Side-chain changes in a minibinder against a PadR family regulator

The target was a PadR family transcriptional regulator from Heimdallarchaeum.

Target sequence: MKEKYTEKDENNSLLSKFKTIESLPITRTLILICLQKQPNSSGYSLIKSIRNLTNDLVKLKSGTLYPELRKLENEGLVISVLTEDKRKTRLYQITDEGKKKLDELINLIELRINNVLQPIINEYKKN

Starting binder sequence: MFNYTSPAELRRQAREFIARVGRRDPQAVIDELQYAIEQVGDAEFMDVLEDELFDFGDRLEAQ

Modelled complex:
């Protein structure tokens, strides 16, 4: 029922939208979308996939990647396994909860494009 | 596999490893450097290993 939304819930939604407009979690979005495209990626493969997706504009450092992967695992959005061969390569894959989060992140990115980035460009080009 | 006394020594060791193994077994180079990156806690050592790993990987793709 629409009338069950409280003032507290509406205020929380507004705060979430402000955070979205001012801050975009691009690093985790890039990780999740590349893992959805190619499951069971190593950290090396994932960095390469992000470079390819972004035409080499985003060269994610391992010191940024691995802490973020750990956070994603702790949140249940990604899992990893070690291969059983003698090289013991760690492979990452997105979970069902990670796919739901990715959908949410994409919606937030669209909001920023439509409501911040495009209006900035449009205002500049008025003249 | 690597001696973590200094970034310069680590870079030298990584380059020696790449020169010794890289043509015979390029995947072994990728896997070993990636494993070392995953195990090392120091950001400066991590950056050295990463630089050498991706430079090697880019050279392979250029062939």
């Amino acid at each position: 029922m629409k009338e069950k939304y409280t003032e507290k819930d509406e205020n929380n939604s507004l705060l979430s939208k402000f955070k979205t407009i001012e801050s975009l979690p691009i690093t985790r979005t890039l990780i999740l979308i590349c893992l959805q495209k190619q499951p069971n990626s190593s950290g090396y493969s994932l960095i390469k996939s992000i470079r390819n997706l972004t035409n080499d504009l985003v060269k994610l450092k391992s010191g940024t990647l691995y802490p973020e992967l750990r956070k994603l695992e702790n949140e249940g959005l990604v899992i990893s396994v070690l291969t059983e061969d003698k090289r013991k390569t760690r492979l990452y894959q997105i979970t069902d909860e990670g796919k739901k989060k990715l959908d949410e992140l994409i919606n937030l990115i669209e909001l920023r494009i439509n409501n911040v980035l495009q209006p900035i460009i449009n205002e500049y080009k008025k003249n | 596999m690597f001696n973590y006394t200094s970034p310069a020594e680590l870079r030298r060791q990584a380059r020696e490893f790449i020169a010794r193994v890289g043509r015979r077994d390029p995947q072994a180079v990728i896997d070993e450097l990636q494993y070392a990156i995953e195990q090392v806690g120091d950001a400066e050592f991590m950056d050295v290993l990463e630089d050498e790993l991706f430079d090697f990987g880019d050279r392979l793709e250029a062939q």

All structures and binding outcomes described here were computational predictions, and none was measured.

The first candidate carried Glu38Arg in the binder's second helix and Asp51Leu in its third. Glu38 had rested against the target's Tyr66, and Asp51 had formed a salt bridge with the target's Lys61. The variant was predicted to be a far worse binder than the parent sequence, here the starting design. No reliable complex emerged. Removing acids and adding a base probably suited this lysine- and arginine-rich surface poorly.

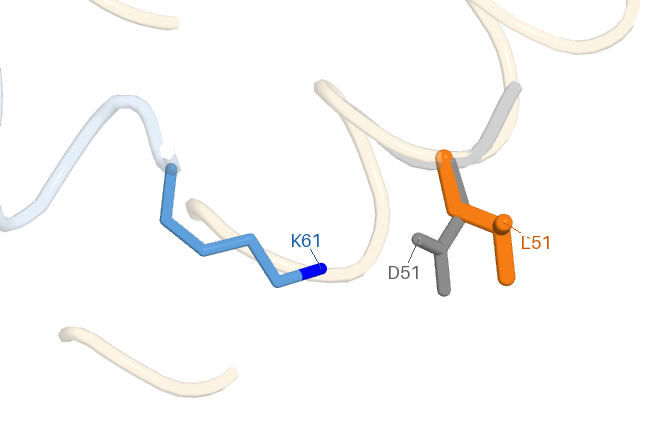
Asp51Leu overlaid on the parent's pose near target Lys61, with the old side chain gray, the new one orange and target residues blue. Throughout, dashed lines are the polar contacts of just the one model drawn; some don't hold up in repeat predictions, and the text doesn't count them.

The next candidate combined Asp31Ala and Glu50His. Asp31, in the second helix, had lain against target Arg87, while Glu50, in the third, had paired with target Lys61 and hydrogen-bonded to target Ser62. The variant behaved as an improved binder in the model and became the parent sequence. Ala31 still touched Arg87. His50 gave up the salt bridge but kept the Ser62 bonds and reached target Ile47, while binder Met46 and Asp47 gained contacts around target Lys61 and Gly63. A ring that both packs and hydrogen-bonds may have seated the helix better, although neither change was tested alone.

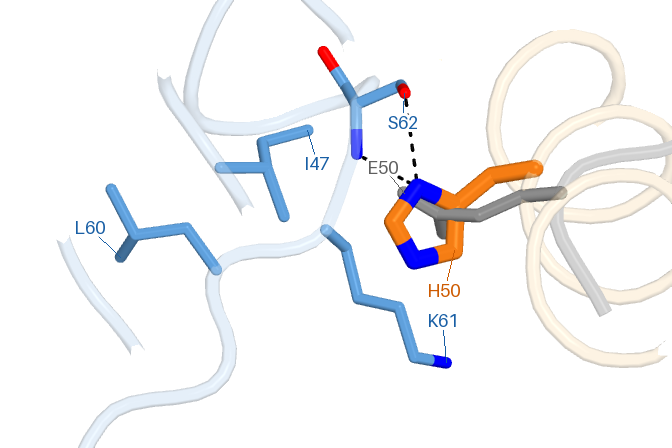
Glu50His beside target Ile47, Leu60, Lys61 and Ser62.

Asp25Tyr and Ile37Gln followed. Asp25, in a binder loop, had formed a salt bridge with target Arg87, and Ile37, in the second helix, had met target Ser62 and Tyr66. The predicted outcome, relative to the parent sequence, was a large loss. The binder could not be placed with confidence, perhaps because it had lost both a charge pair and a hydrophobic partner for the tyrosine ring.

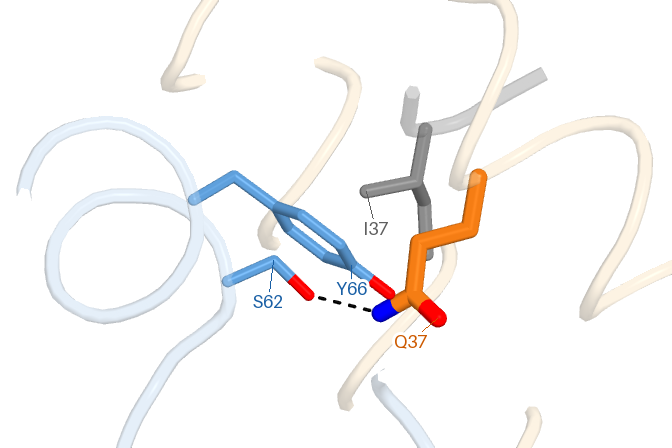
Ile37Gln beside target Ser62 and Tyr66.

Asp25Val was then paired with Gln34Phe. Besides the aspartate's link to target Arg87, this involved a second-helix glutamine that had hydrogen-bonded to target Ser42 and the Tyr44 backbone while lying against Tyr44. The model suggested that these changes might render the binder far less potent. No dependable pose was found. Valine could not replace the salt bridge, and phenylalanine may have been too bulky.

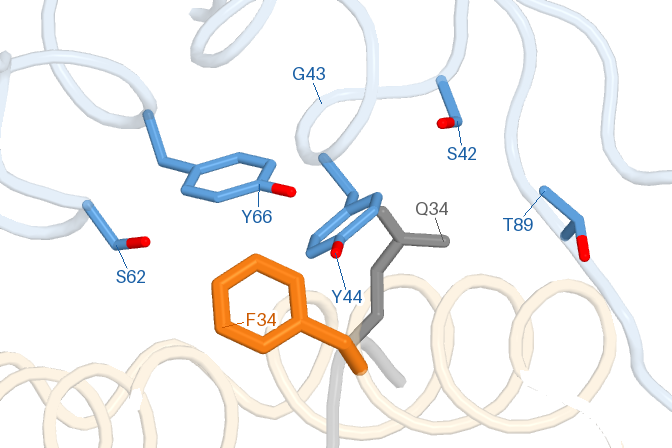
Gln34Phe overlaid on the parent's pose among target Ser42, Tyr44 and Tyr66.

Asp47Lys and Leu53Ala both fell in the third helix. Asp47 had touched target Lys61 and hydrogen-bonded to the target's Gly63 backbone, and Leu53 had leaned on target Tyr44. This candidate was predicted to be a far worse binder than the parent sequence. Its placement was uncertain. Plausibly, the new lysine repelled Lys61 while alanine left Tyr44 less covered.

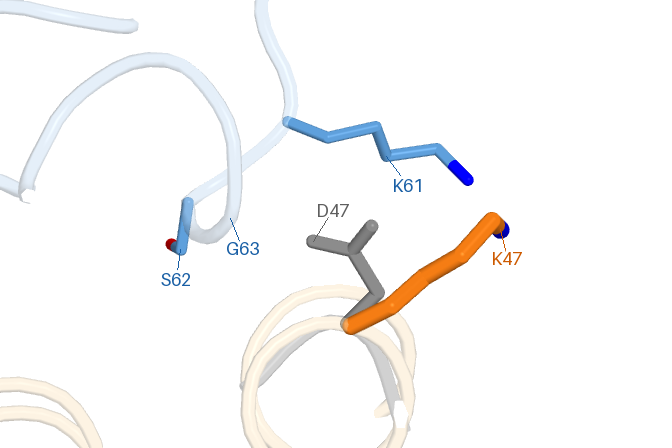
Asp47Lys overlaid on the parent's pose near target Lys61, Ser62 and Gly63.

Farther along that helix came Phe54Ile and Asp58Asn. Phe54 had spanned target Tyr44, Ile47 and Lys48, and Asp58 had formed salt bridges with target Lys48 and Arg51. The variant behaved as a compromised binder in the model. Ile54 reached only Tyr44, and Asn58 merely grazed Arg51. A new salt bridge from binder Glu38 to target Arg90 apparently did not make up for the lost packing and charge.

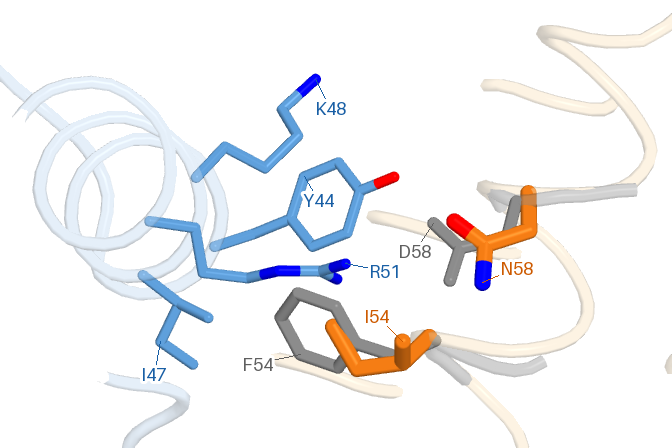
Phe54Ile and Asp58Asn beside target Tyr44, Ile47, Lys48 and Arg51.

Another candidate joined Ala31Met with Met46Gln. Ala31 had sat against target Arg87, and Met46, in the third helix, against target Ser62, Gly63 and Tyr66. The computed outcome was a large loss against the parent sequence. No trustworthy complex was obtained. A long side chain may have crowded position 31, or a polar amide may have replaced methionine's nonpolar surface poorly.

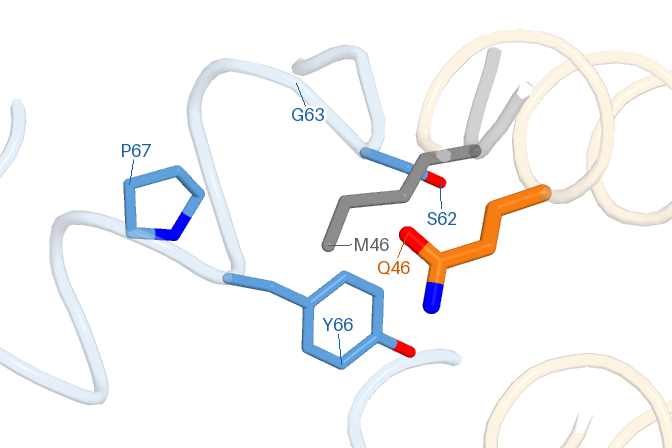
Met46Gln beside target Ser62, Gly63, Tyr66 and Pro67.

Asp25Glu and Asp51Glu lengthened the acids that had paired with target Arg87 and Lys61, respectively. The prediction was that they might render the binder far less potent. Glu51 kept its salt bridge, but Glu25 made no lasting contact, and binder Gln34 lost its hydrogen bond to target Ser42. Since charge was conserved, side-chain length appeared to matter at one or both sites.

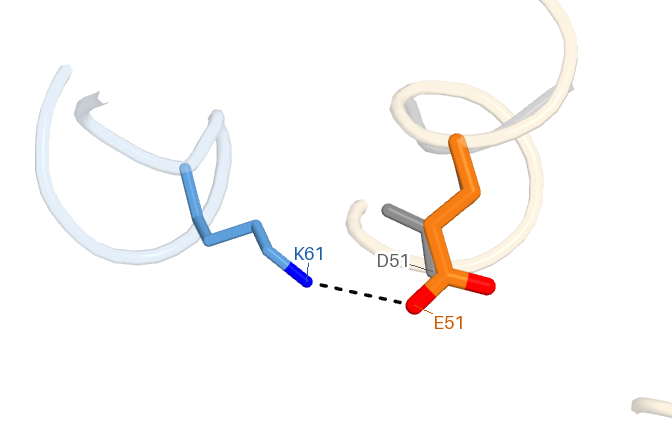
Asp51Glu beside target Lys61.

Leu53Phe and Phe54Trp enlarged neighbors that had both touched target Tyr44, with Phe54 also meeting target Ile47 and Lys48. The variant was predicted to be a worse binder than the parent sequence. The new rings kept those partners, but binder Ile30 lost Tyr44 and binder Gln34 lost its hydrogen bonds to the target. Extra bulk on the third helix may have eased the second helix away.

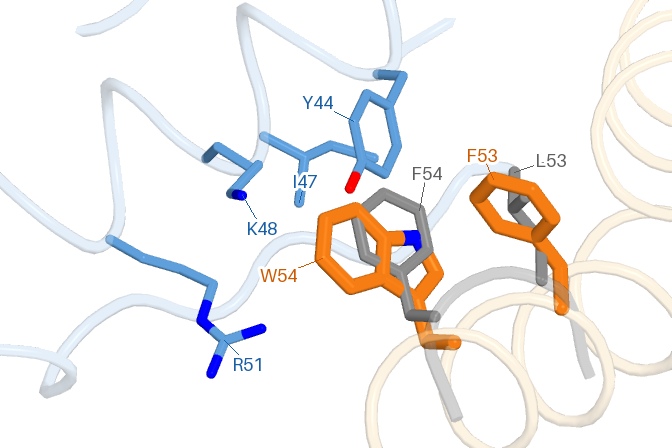
Leu53Phe and Phe54Trp beside target Tyr44, Ile47, Lys48 and Arg51.

Ala31Trp came with Glu61Tyr. Ala31 had adjoined target Arg87, and Glu61, near the binder's C-terminus, had formed a salt bridge with target Lys48. The variant behaved as a severely compromised binder in the model. It found no well-defined position. Tryptophan may not have fitted in alanine's place, and tyrosine lacked the charge to pair with Lys48.

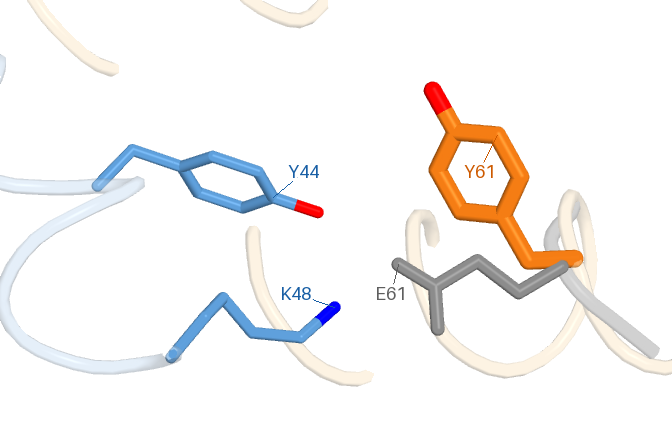
Glu61Tyr overlaid on the parent's pose near target Tyr44 and Lys48.

Glu38Asp and Ala43Gly shortened a residue lying on target Tyr66 and a third-helix residue that only brushed target Gly63. The predicted outcome was a large loss relative to the parent sequence. The pose shifted, with Asp38 just skimming target Arg90 and Gly43 making no lasting contact. Binder Met46 and Asp47 lost their hold on Gly63, and Asp47 also left target Lys61. Aspartate was probably too short to cover Tyr66, and glycine may have loosened the helix.

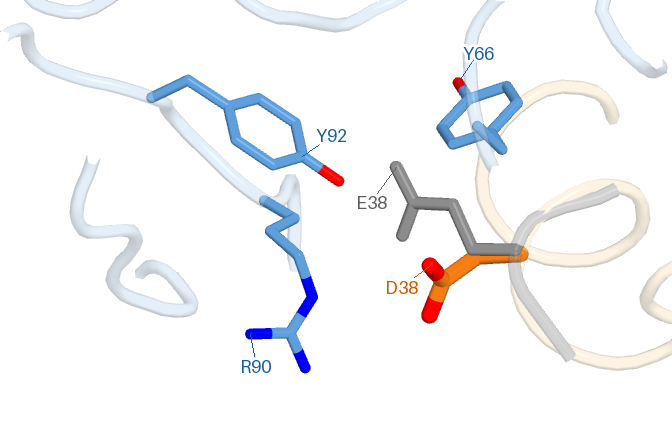
Glu38Asp beside target Tyr66, Arg90 and Tyr92.

Tyr35Gln and His50Tyr came next. Tyr35, in the second helix, had rested on target Lys88, and His50 had fitted against target Ile47, Lys61 and Ser62, hydrogen-bonding to the serine. By the model's estimate, the pair might render the binder far less potent. No credible pose resulted. Tyrosine may have been too long for histidine's niche, though losing the ring beside Lys88 could also have contributed.

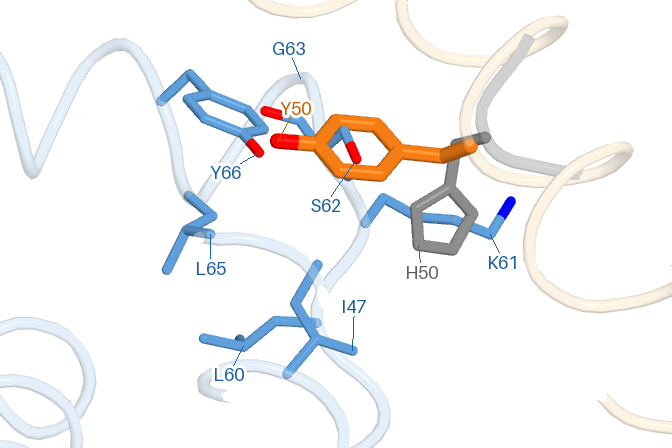
His50Tyr overlaid on the parent's pose among target Ile47, Lys61, Ser62 and Tyr66.

Arg23Glu and Ala43Leu altered a loop residue with no consistent target contact and the alanine that brushed target Gly63. This candidate was predicted to be a better binder than the parent sequence and replaced it. The contacts did not explain the gain: Glu23 stayed clear of the target, Leu43 only grazed Gly63, and binder Met46 and Asp47 lost contacts around target Lys61 and Gly63. A more negative overall charge may have suited the basic surface.

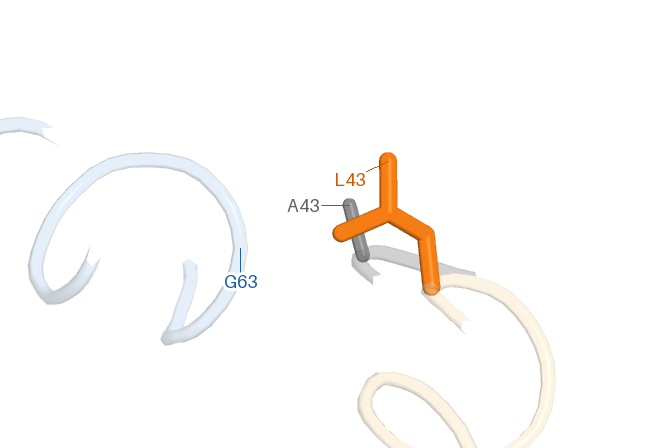
Ala43Leu beside target Gly63.

Ile37Asn and Glu61Gln placed amides where isoleucine had met target Tyr66 and glutamate had paired with target Lys48. The variant behaved as a severely compromised binder in the model. Its docking was unresolved. Both positions had now fared badly in each pairing tried, consistent with a preference for a hydrophobe at 37 and an acid at 61, though not proof of either.

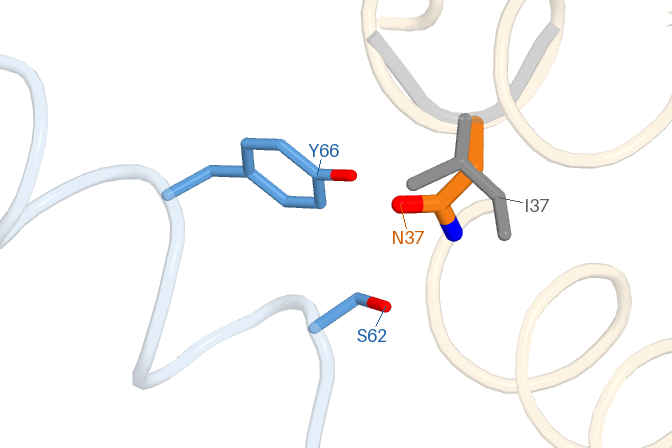
Ile37Asn overlaid on the parent's pose near target Ser62 and Tyr66.

Gln27Glu was combined with His50Ser. Gln27, in the second helix, had only skirted target Arg87, whereas His50 had lain against target Lys61 and Ser62 and hydrogen-bonded to the serine's side chain and backbone. The computed outcome was a large loss against the parent sequence. Glu27 remained marginal, and Ser50 kept only the side-chain bond. Binder Leu43, Met46 and Asp47 gained contacts at target Gly63 and Tyr66, but serine was probably too small to fill histidine's place.

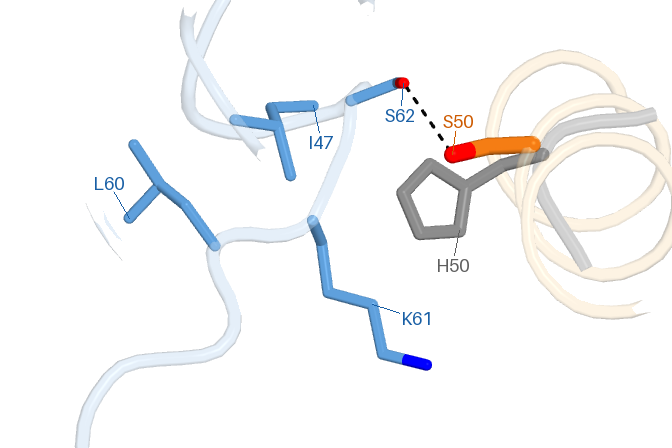
His50Ser beside target Ile47, Leu60, Lys61 and Ser62.

Ala28Asp and Gln34Leu both lay in the second helix. Ala28 had scarcely reached target Arg87, and Gln34 had hydrogen-bonded to target Ser42 and the Tyr44 backbone. The prediction was that they might render the binder more potent, and this candidate became the parent sequence. Asp28 formed salt bridges with target Lys86 and Arg87, while Leu34 stayed against Tyr44 without the hydrogen bonds. Binder Glu38 gained a hydrogen bond to target Tyr66, and binder Met46 settled against target Gly63 and Tyr66. The new charge pairs and closer packing plausibly outweighed the lost bonds, though the changes could not be credited separately.

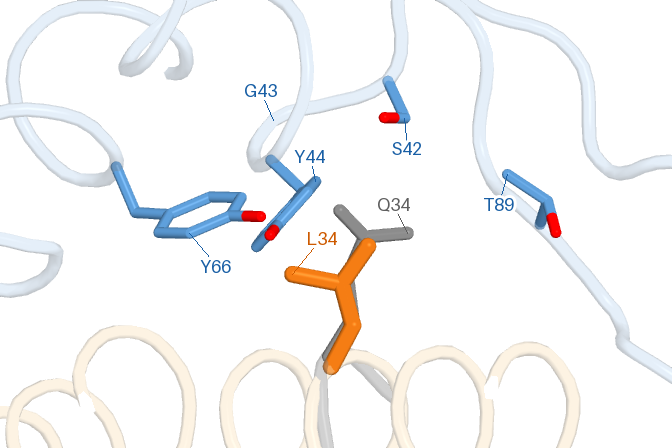
Gln34Leu among target Ser42, Tyr44 and Tyr66.

Ala31Leu and Leu34Phe enlarged the residues facing target Arg87 and Tyr44, respectively. The variant was predicted to be a far worse binder than the parent sequence. It yielded no convincing complex. Together with the earlier bulky replacements at these positions, this suggested limited room along this face of the helix.

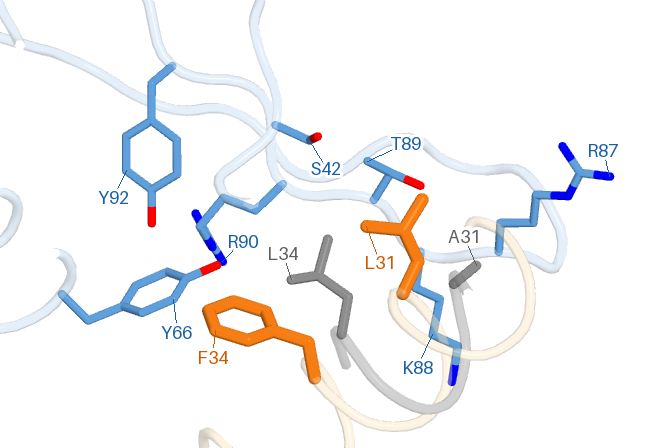
Ala31Leu and Leu34Phe overlaid on the parent's pose near target Ser42, Tyr66, Arg87 and Lys88.

Gln27Leu and Asp51Asn replaced a glutamine at the fringe of target Arg87 and the aspartate paired with target Lys61. The variant behaved as a severely compromised binder in the model. No pose could be assigned reliably. Because asparagine keeps aspartate's shape, the missing charge was a likely cause, although the leucine could not be excluded.

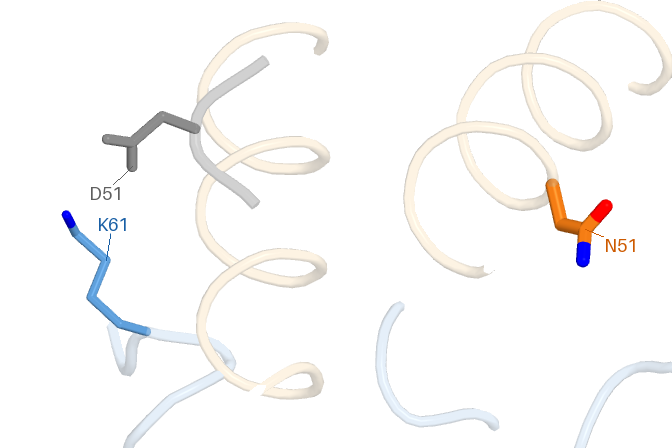
Asp51Asn overlaid on the parent's pose near target Lys61.

Asp51Tyr was paired with Gly57Val, changing the partner of target Lys61 and a third-helix glycine that just touched target Tyr44. The predicted outcome was a large loss relative to the parent sequence. The binding mode was again uncertain. Tyrosine could not supply the salt bridge, and valine may have crowded Tyr44.

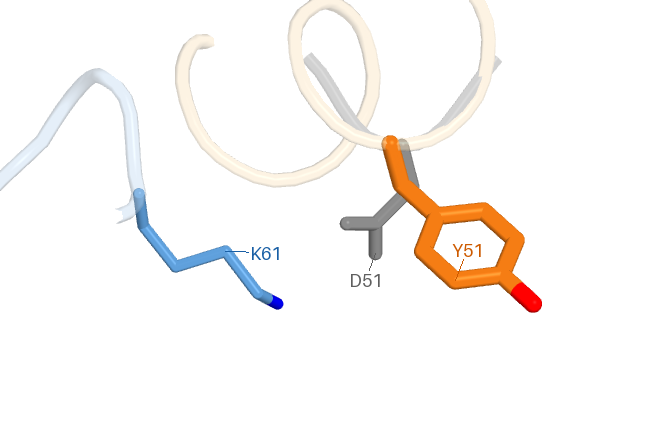
Asp51Tyr overlaid on the parent's pose near target Lys61.

The best design overall carried Arg23Glu, Ala28Asp, Asp31Ala, Gln34Leu, Ala43Leu and Glu50His. It was predicted to bind far better than the starting design, with a confidently modelled interface.

Final binder sequence: MFNYTSPAELRRQAREFIARVGERDPQDVIAELLYAIEQVGDLEFMDVLHDELFDFGDRLEAQ

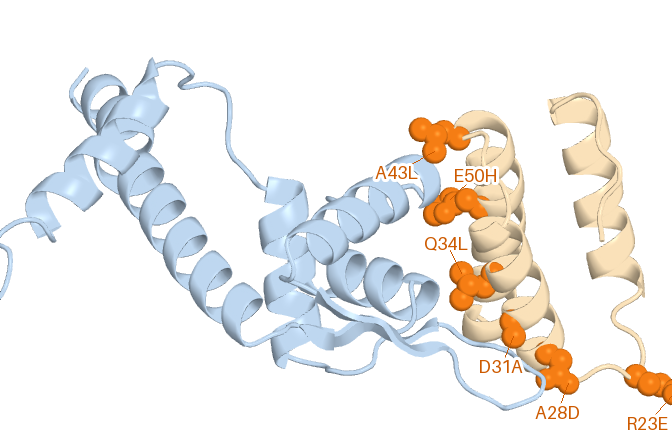
The final complex, with the target pale blue, the binder pale orange and side chains that differ from the start as orange spheres.

The predictions favored a closely fitted hydrophobic center bordered by acids, although paired changes left each position's share uncertain. Binder Ile30, Leu34, Leu53 and Phe54 gathered around target Tyr44, while binder Ile37, Met46 and the longer acid Glu38 covered target Tyr66, and binder Leu43 met target Pro67. Binder position 50 was best served by histidine, which both packed and hydrogen-bonded at target Ser62, with binder Asp47 bonding to the adjacent Gly63 backbone. Around this center, binder Asp25 and Asp28 engaged the target's Lys86–Arg87 loop, binder Asp51 paired with target Lys61, and binder Asp58 and Glu61 served target Lys48, with Asp58 also reaching Arg51.

The predictions argued against neutralizing or reversing those acids, lengthening the aspartates at 25 and 51, or placing polar amides at 37 and 46. They also disfavored bulky residues at 31 and 57, phenylalanine at 34, and either enlarging or shrinking the side chains at 50, 53 and 54.